A binder for thiamin biosynthesis protein S, from the red algal group Nemaliophycidae, faces a mixed chemical problem. The site sets greasy isoleucines beside acidic side chains, then trails off into a glycine-rich tail that offers mostly backbone. A partner has to cover the hydrocarbon while accommodating the polar groups around it.

The target sequence is: MQKQDFNIRINGEPFHCAQPITVYDLLVYLDIDIKANIVEYNHDILDVNKLRTTFVQEHDRIEIITLVGGG

The starting design, a 74-residue minibinder with two helices facing the site, is: DPYEMLSPEKFLRIADFLSKQISLLSEDFVRKMKEGGKETPIEIIENFKRELTDKTNLFILLLDTYIEVLRRKQ

Predicted complex (target, then binder):
């Protein structure tokens, strides 16, 4: 990463990152409960034990799939 | 929309992932109980219980969510 700020996509929408952050940091910022969500990182499901060690990169595509249960 | 994001293909991919993770957790648990290491047996059991509970809860949420997806398609 040559510059500090960059853009990624979350659920198809642009998201601006002002500094290097992990996927975990991103979820905390978005107030997302990992016990009720599945993270797909660039077409692969990201195991919960890799959240704190996976840094987002420019042009990354992240899908956060919320498991809301039945109605 | 959480229900629209959960296509049949994505449901199966998540179910497959969770199933494999539970299988790996179980194998690792049995191996650690047999071989030992730096963790005590109680720590190995407690860690396995926690991880299994977390994965199982996610799997149940996935199932409940997809049941609702199917109900909405009627």
């Amino acid at each position: 990463m040559q510059k500090q700020d960059f853009n990624i996509r979350i659920n198809g929408e642009p998201f601006h990152c002002a500094q290097p952050i992990t996927v975990y940091d991103l979820l905390v910022y978005l107030d997302i409960d990992i016990k009720a969500n599945i993270v797909e990182y660039n077409h692969d499901i990201l195991d919960v034990n890799k959240l704190r060690t996976t840094f987002v990169q420019e042009h990354d595509r992240i899908e956060i799939i919320t498991l809301v249960g039945g109605g | 929309d959480p229900y629209e994001m959960l296509s049949p293909e994505k449901f199966l991919r998540i179910a497959d992932f969770l199933s494999k993770q539970i299988s790996l957790l179980s194998e690792d648990f049995v191996r650690k109980m047999k071989e030992g290491g730096k963790e005590t047996p109680i720590e190995i059991i407690e860690n396995f219980k926690r991880e299994l509970t977390d994965k199982t809860n996610l799997f149940i949420l996935l199932l409940d969510t997809y049941i609702e997806v199917l109900r909405r398609k009627q």

Every structure and binding change here is computed, with nothing measured at the bench. Each mutant makes its swaps in the binder's parent sequence, meaning the best design so far, and is compared with that parent.

## Mutant 1: position 17

Is the Phe17 to His mutant predicted to bind the target more strongly?

Result: Yes, it is predicted to bind more strongly. On the binder's first helix, Phe17 rests against the target's Ile45 and Asp47. Histidine keeps both contacts and adds a hydrogen bond to Asp47, so a compact, polar ring seems to suit this boundary between grease and charge. Binder Gln21 also reaches Asp47, while binder Ile14 loses touch with target Ile65. His17 is carried forward.

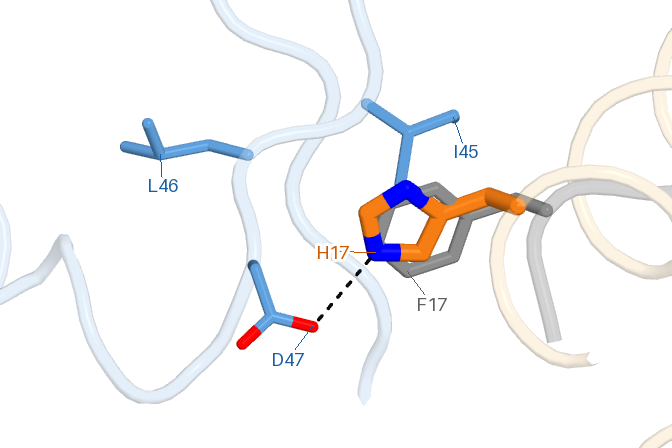
Phe17 to His, with the old side chain gray, the new one orange, and target Ile45, Leu46 and Asp47 blue. Throughout, dashed lines are the polar contacts of just the one model drawn; the text counts only contacts that most of the models share.

## Mutant 2: positions 14 and 64

Will Ile14 to Phe with Asp64 to Met let the binder engage more strongly?

Result: No, modelled binding is weaker. Phe14 keeps isoleucine's contacts with target Ile38 and Ile45 and extends to Glu40 and Ile65. Met64, like the aspartate, lies against target Gly69. The ring may be too bulky despite its extra reach, but either swap could be responsible.

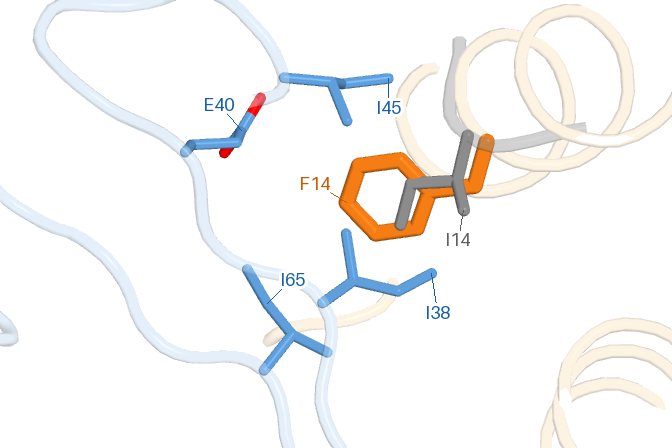
Ile14 to Phe among target Ile38, Glu40, Ile45 and Ile65.

## Mutant 3: position 62

Does Leu62 to Ile clear the bar set by the parent sequence?

Result: No, it is predicted to fall far short. Both isomers touch target Leu67 from the second helix, but other contacts slip: binder Pro2 leaves target Val68, binder Leu61 leaves target Ala36, and binder Thr65 loses its hydrogen bond to target Gly69. Branching closer to the backbone may change how the binder sits.

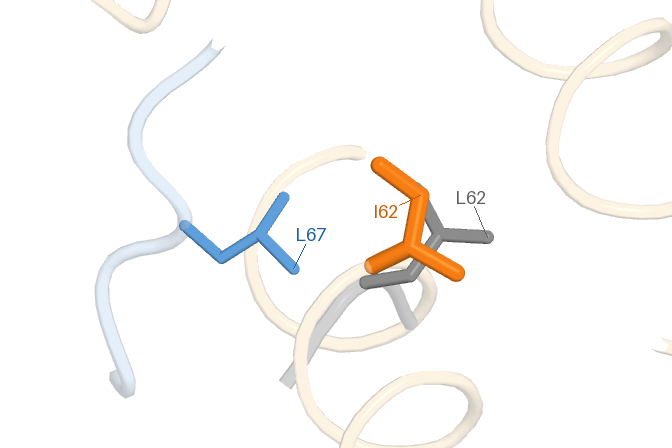
Leu62 to Ile beside target Leu67.

## Mutant 4: position 14

Is Ile14 to Val beneficial, detrimental or neutral?

Result: Neutral, in the prediction. Valine is one carbon smaller but still meets target Ile38 and Ile45, which apparently provides enough hydrophobic cover. The parent keeps Ile14.

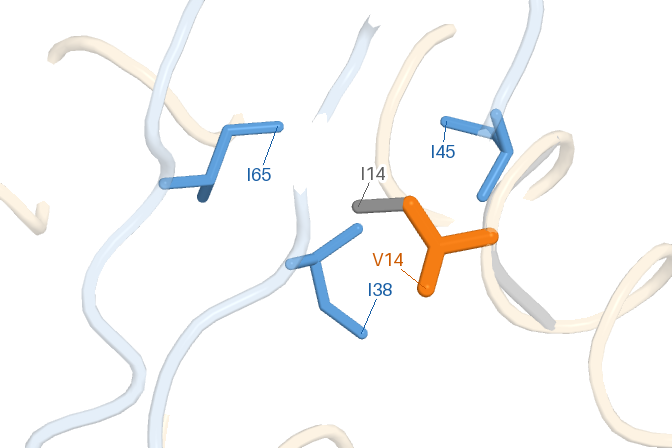
Ile14 to Val facing target Ile38, Ile45 and Ile65.

## Mutant 5: positions 62 and 68

Do Leu62 to His and Glu68 to Leu disrupt association with the target?

Result: Yes, predicted association is severely disrupted. In the parent, Leu62 touches target Leu67 and Glu68 hydrogen-bonds to the backbone of target Gly71. The mutant cannot be placed reliably, so its contacts are unknown. Making a greasy position polar could hurt, as could removing the hydrogen-bonding side chain.

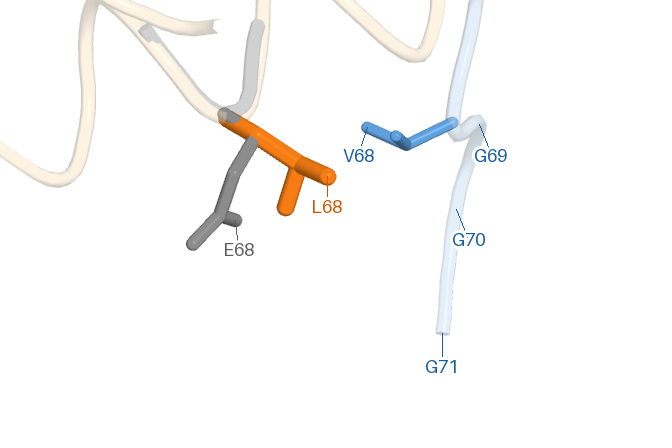
Glu68 to Leu near the target's tail, Val68 through Gly71.

## Mutant 6: positions 17 and 21

Do His17 to Phe and Gln21 to Glu reduce affinity?

Result: Yes, computed affinity decreases. Phe17 cannot supply the hydrogen bond to target Asp47, and Glu21 puts a negative charge beside that same aspartate, where neutral glutamine used to sit. Both changes plausibly contribute.

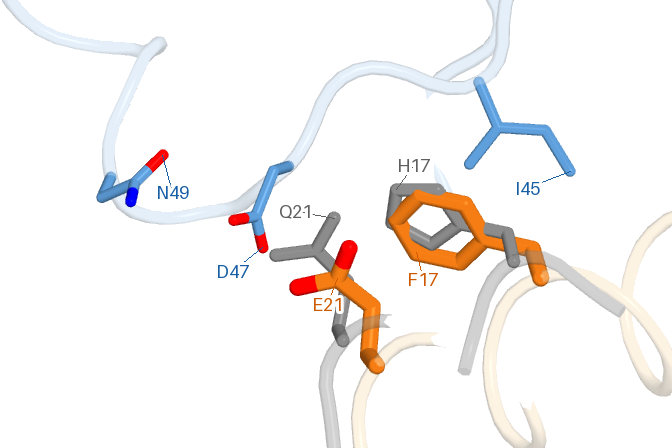
His17 to Phe and Gln21 to Glu near target Ile45, Asp47 and Asn49.

## Mutant 7: positions 17 and 64

Is His17 to Phe with Asp64 to Glu predicted to strengthen binding?

Result: No, binding is predicted to weaken. Glu64 preserves the contact with target Gly69, whereas target Asp47 loses both its hydrogen bond from the binder's histidine and its contact with binder Gln21. That points toward position 17, though this pair alone cannot prove it.

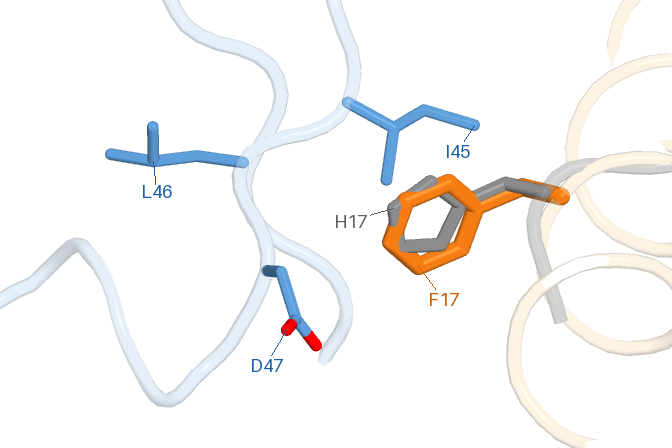
His17 to Phe beside target Ile45, Leu46 and Asp47.

## Mutant 8: position 64

Will Asp64 to Gln let the binder grip more strongly?

Result: No, it is expected to bind about as strongly. The neutral amide meets target Gly69 just as the acid does, suggesting that this contact needs no charge. Asp64 stays.

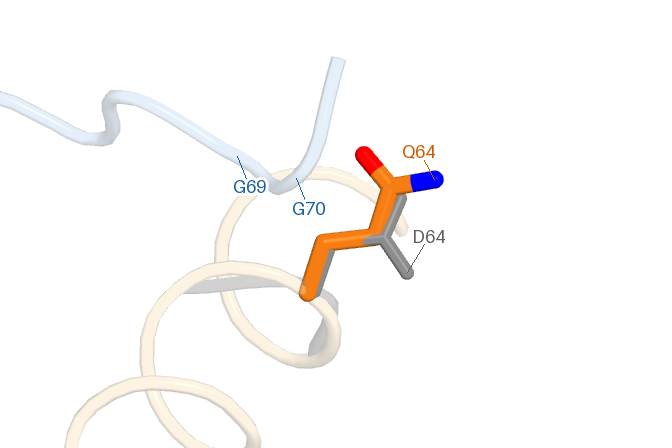
Asp64 to Gln beside target Gly69 and Gly70.

## Mutant 9: position 62

Is the Leu62 to Trp mutant at least as good as the parent sequence?

Result: No, the prediction puts it far below. Leucine fits against target Leu67, but the tryptophan mutant yields no dependable bound arrangement. Hydrophobicity alone seems insufficient here, and the double ring is probably too large.

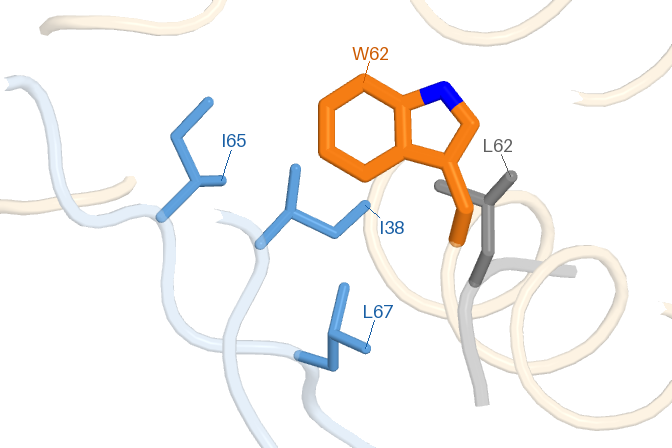
Leu62 to Trp near target Ile38, Ile65 and Leu67.

## Mutant 10: positions 3 and 58

Which label fits Tyr3 to Leu with Leu58 to Val: beneficial, detrimental or neutral?

Result: Detrimental, as modelled. Tyr3 lies on target Val68 and hydrogen-bonds to the Gly69 backbone, while Leu3 only brushes Val68. Val58 trades leucine's packing against target Ile38 for glancing contact with Lys35, Ile38 and Leu67. Some new contacts form elsewhere, but binder Leu62 loses target Leu67. Either smaller side chain may loosen the fit.

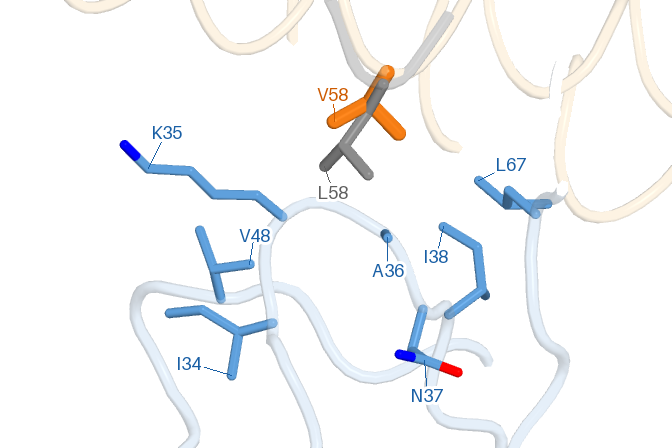
Leu58 to Val near target Lys35, Ala36, Ile38 and Leu67.

## Mutant 11: position 14

Does Ile14 to Ala disrupt association?

Result: Yes, predicted association suffers. Alanine's methyl group scarcely reaches target Ile38 and Ile45, and a new contact between binder Leu58 and target Leu67 does not make up the difference. Since valine is tolerated, this position appears to need a minimum of hydrophobic bulk.

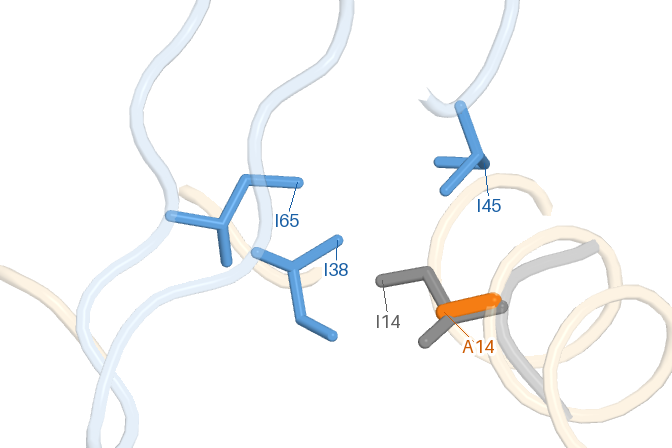
Ile14 to Ala facing target Ile38, Ile45 and Ile65.

## Mutant 12: positions 14 and 21

Do Ile14 to Asp and Gln21 to Tyr lower affinity?

Result: Yes, computed affinity drops sharply. The parent's Ile14 covers target Ile38 and Ile45, and its Gln21 touches target Asp47. No trustworthy complex emerges for the mutant. Burying a carboxylate among isoleucines is a likely cost, although the tyrosine may also matter.

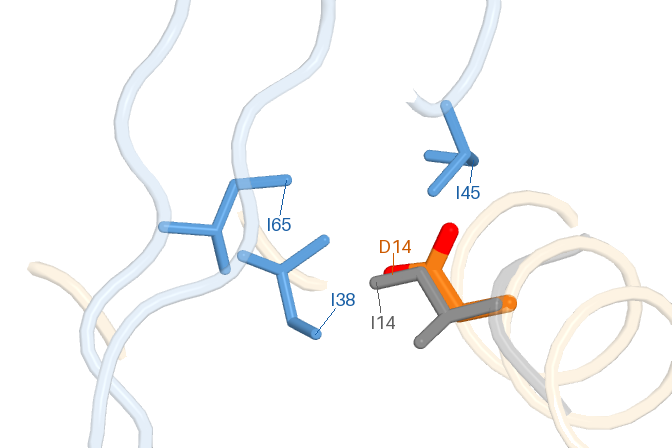
Ile14 to Asp, overlaid on the parent's pose, with target Ile38, Ile45 and Ile65.

## Mutant 13: positions 5 and 17

Is Met5 to Phe with His17 to Arg predicted to bind more strongly?

Result: No, it is predicted to bind far more weakly. The parent's Met5 touches target Ile65, and its His17 bonds to target Asp47. Arginine might look a natural partner for that acid, but the mutant's placement is too uncertain for contacts to explain the loss or separate the swaps.

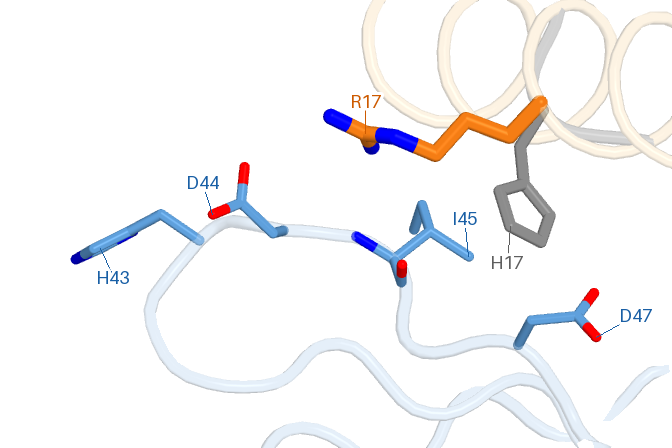
His17 to Arg, overlaid on the parent's pose, with target His43, Asp44, Ile45 and Asp47.

## Mutant 14: position 64

Will Asp64 to Glu alone let the binder engage more strongly?

Result: No, modelled binding is about the same. The longer acid still rests on target Gly69, and the parent keeps Asp64. This suggests that the loss in mutant 7 comes from replacing His17.

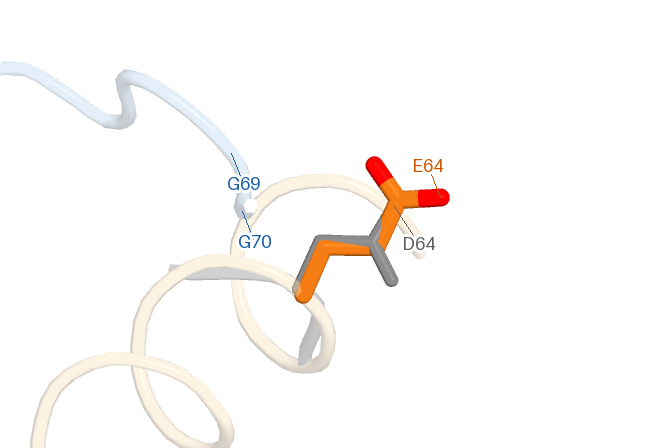
Asp64 to Glu beside target Gly69 and Gly70.

## Mutant 15: positions 5 and 55

Does Met5 to Gln with Lys55 to Arg measure up to the parent sequence?

Result: Yes, and it is predicted to surpass it. In the binder's opening loop, Gln5 exchanges methionine's contact with target Ile65 for a hydrogen bond to the backbone of target Ile64. On the second helix, Arg55 keeps lysine's salt bridge to target Asp47. Binder Ile14 also regains target Ile65. The amide may anchor the loop to the target's strand, but neither swap is tested alone. Both are carried forward.

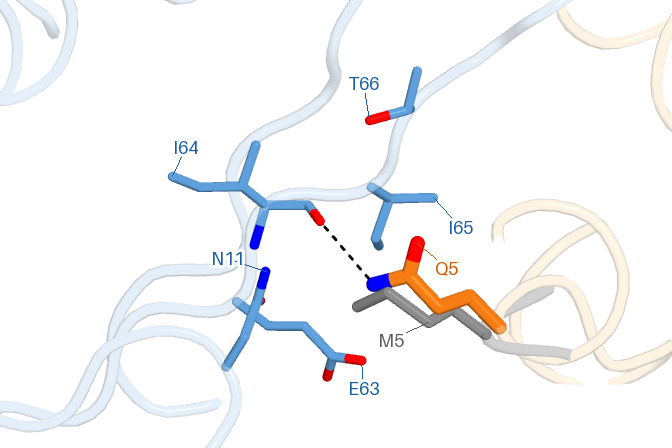
Met5 to Gln near target Asn11, Glu63, Ile64, Ile65 and Thr66.

## Mutant 16: positions 17 and 33

Is His17 to Phe with Met33 to Ile beneficial, detrimental or neutral?

Result: Detrimental, by prediction. Binder position 33 has no lasting contact with the target in either form. Phe17 gives up the hydrogen bond to target Asp47, the likelier cause, even though binder Tyr3 gains one to the backbone of target Gly69.

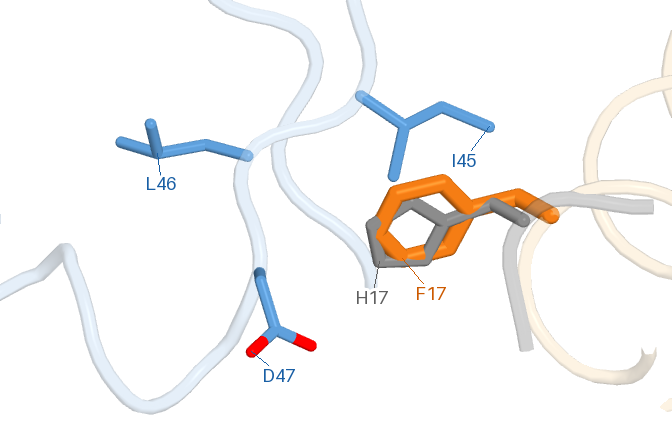
His17 to Phe against target Ile45, Leu46 and Asp47.

## Mutant 17: positions 14 and 17

Do Ile14 to Val and His17 to Tyr disrupt association?

Result: Yes, modelled association is badly disrupted. Val14 keeps target Ile38 and Ile45 but loses Ile65. Tyr17 still touches target Ile45 and hydrogen-bonds to Asp47, yet binder Gln21 no longer reaches that acid. Valine is neutral in an earlier parent, so suspicion falls on the longer tyrosine, without proof.

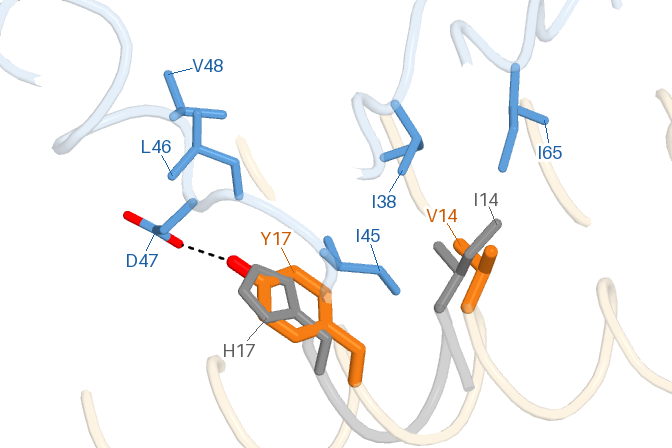
His17 to Tyr and Ile14 to Val near target Ile38, Ile45, Asp47 and Ile65.

## Mutant 18: positions 3 and 17

Do Tyr3 to Phe and His17 to Tyr reduce affinity?

Result: Yes, predicted affinity falls steeply. Phe3 retains the contact with target Val68. Tyr17 again bonds to target Asp47 while binder Gln21 loses contact with it. Tyrosine is never tested alone, but the repeated pattern suggests that a hydrogen bond helps only if the side chain carrying it fits.

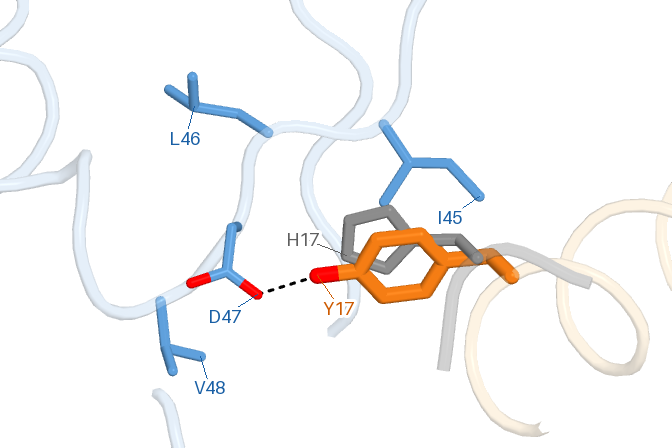
His17 to Tyr beside target Ile45, Leu46, Asp47 and Val48.

## Mutant 19: position 17

Is His17 to Phe, on its own, predicted to bind more strongly?

Result: No, it is predicted to bind more weakly. Phenylalanine still lies against target Ile45 and Asp47 but lacks the hydrogen bond. This single swap mirrors mutant 1 and supports the value of a small polar ring. His17 stays.

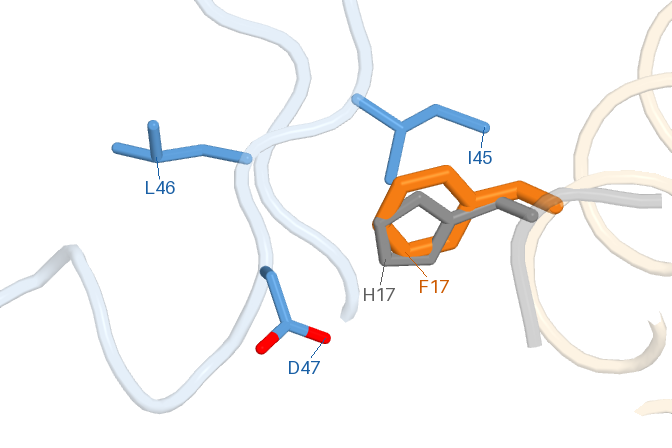
His17 to Phe with target Ile45, Leu46 and Asp47.

## What this target wants

The best design overall is mutant 15, which carries Met5 to Gln, Phe17 to His and Lys55 to Arg. Its interface is confidently modelled, and it is predicted to bind better than the starting design.

Its sequence is: DPYEQLSPEKFLRIADHLSKQISLLSEDFVRKMKEGGKETPIEIIENFKRELTDRTNLFILLLDTYIEVLRRKQ

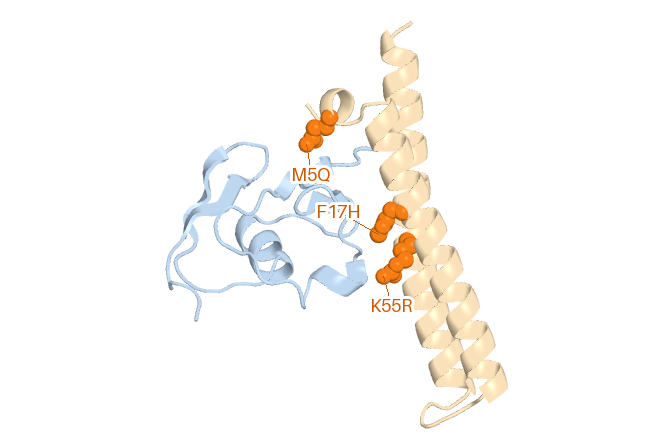
The final complex, with the target pale blue, the binder pale orange, and the changed side chains Gln5, His17 and Arg55 as orange spheres.

The predictions favor a hydrophobic center of medium-sized aliphatic side chains. Binder position 14 suits isoleucine, or valine in the one parent where it is tested alone, over target Ile38 and Ile45. Binder leucines 58, 61 and 62 cover target Ala36, Ile38 and Leu67, and Leu62 is especially sensitive to shape.

Around that center, they favor polar partners for the target's acids and backbone. Target Asp47 is best served by binder His17, accompanied by neutral Gln21 and positive Arg55. Binder Gln5, favored jointly with Arg55, bonds to the target's strand. Binder Lys10 and Arg13 pair with target Glu40, Lys10 also with Glu63, and binder Thr65 holds the tail's backbone, though these positions go untested. Binder position 64 is forgiving, accepting aspartate, glutamate or glutamine.

The predictions argue against alanine at binder position 14, phenylalanine at 17, and isoleucine or tryptophan at 62. On the weaker evidence of paired swaps, they also discourage an acid at 14 or 21, an aromatic ring at 14, and tyrosine or arginine at 17.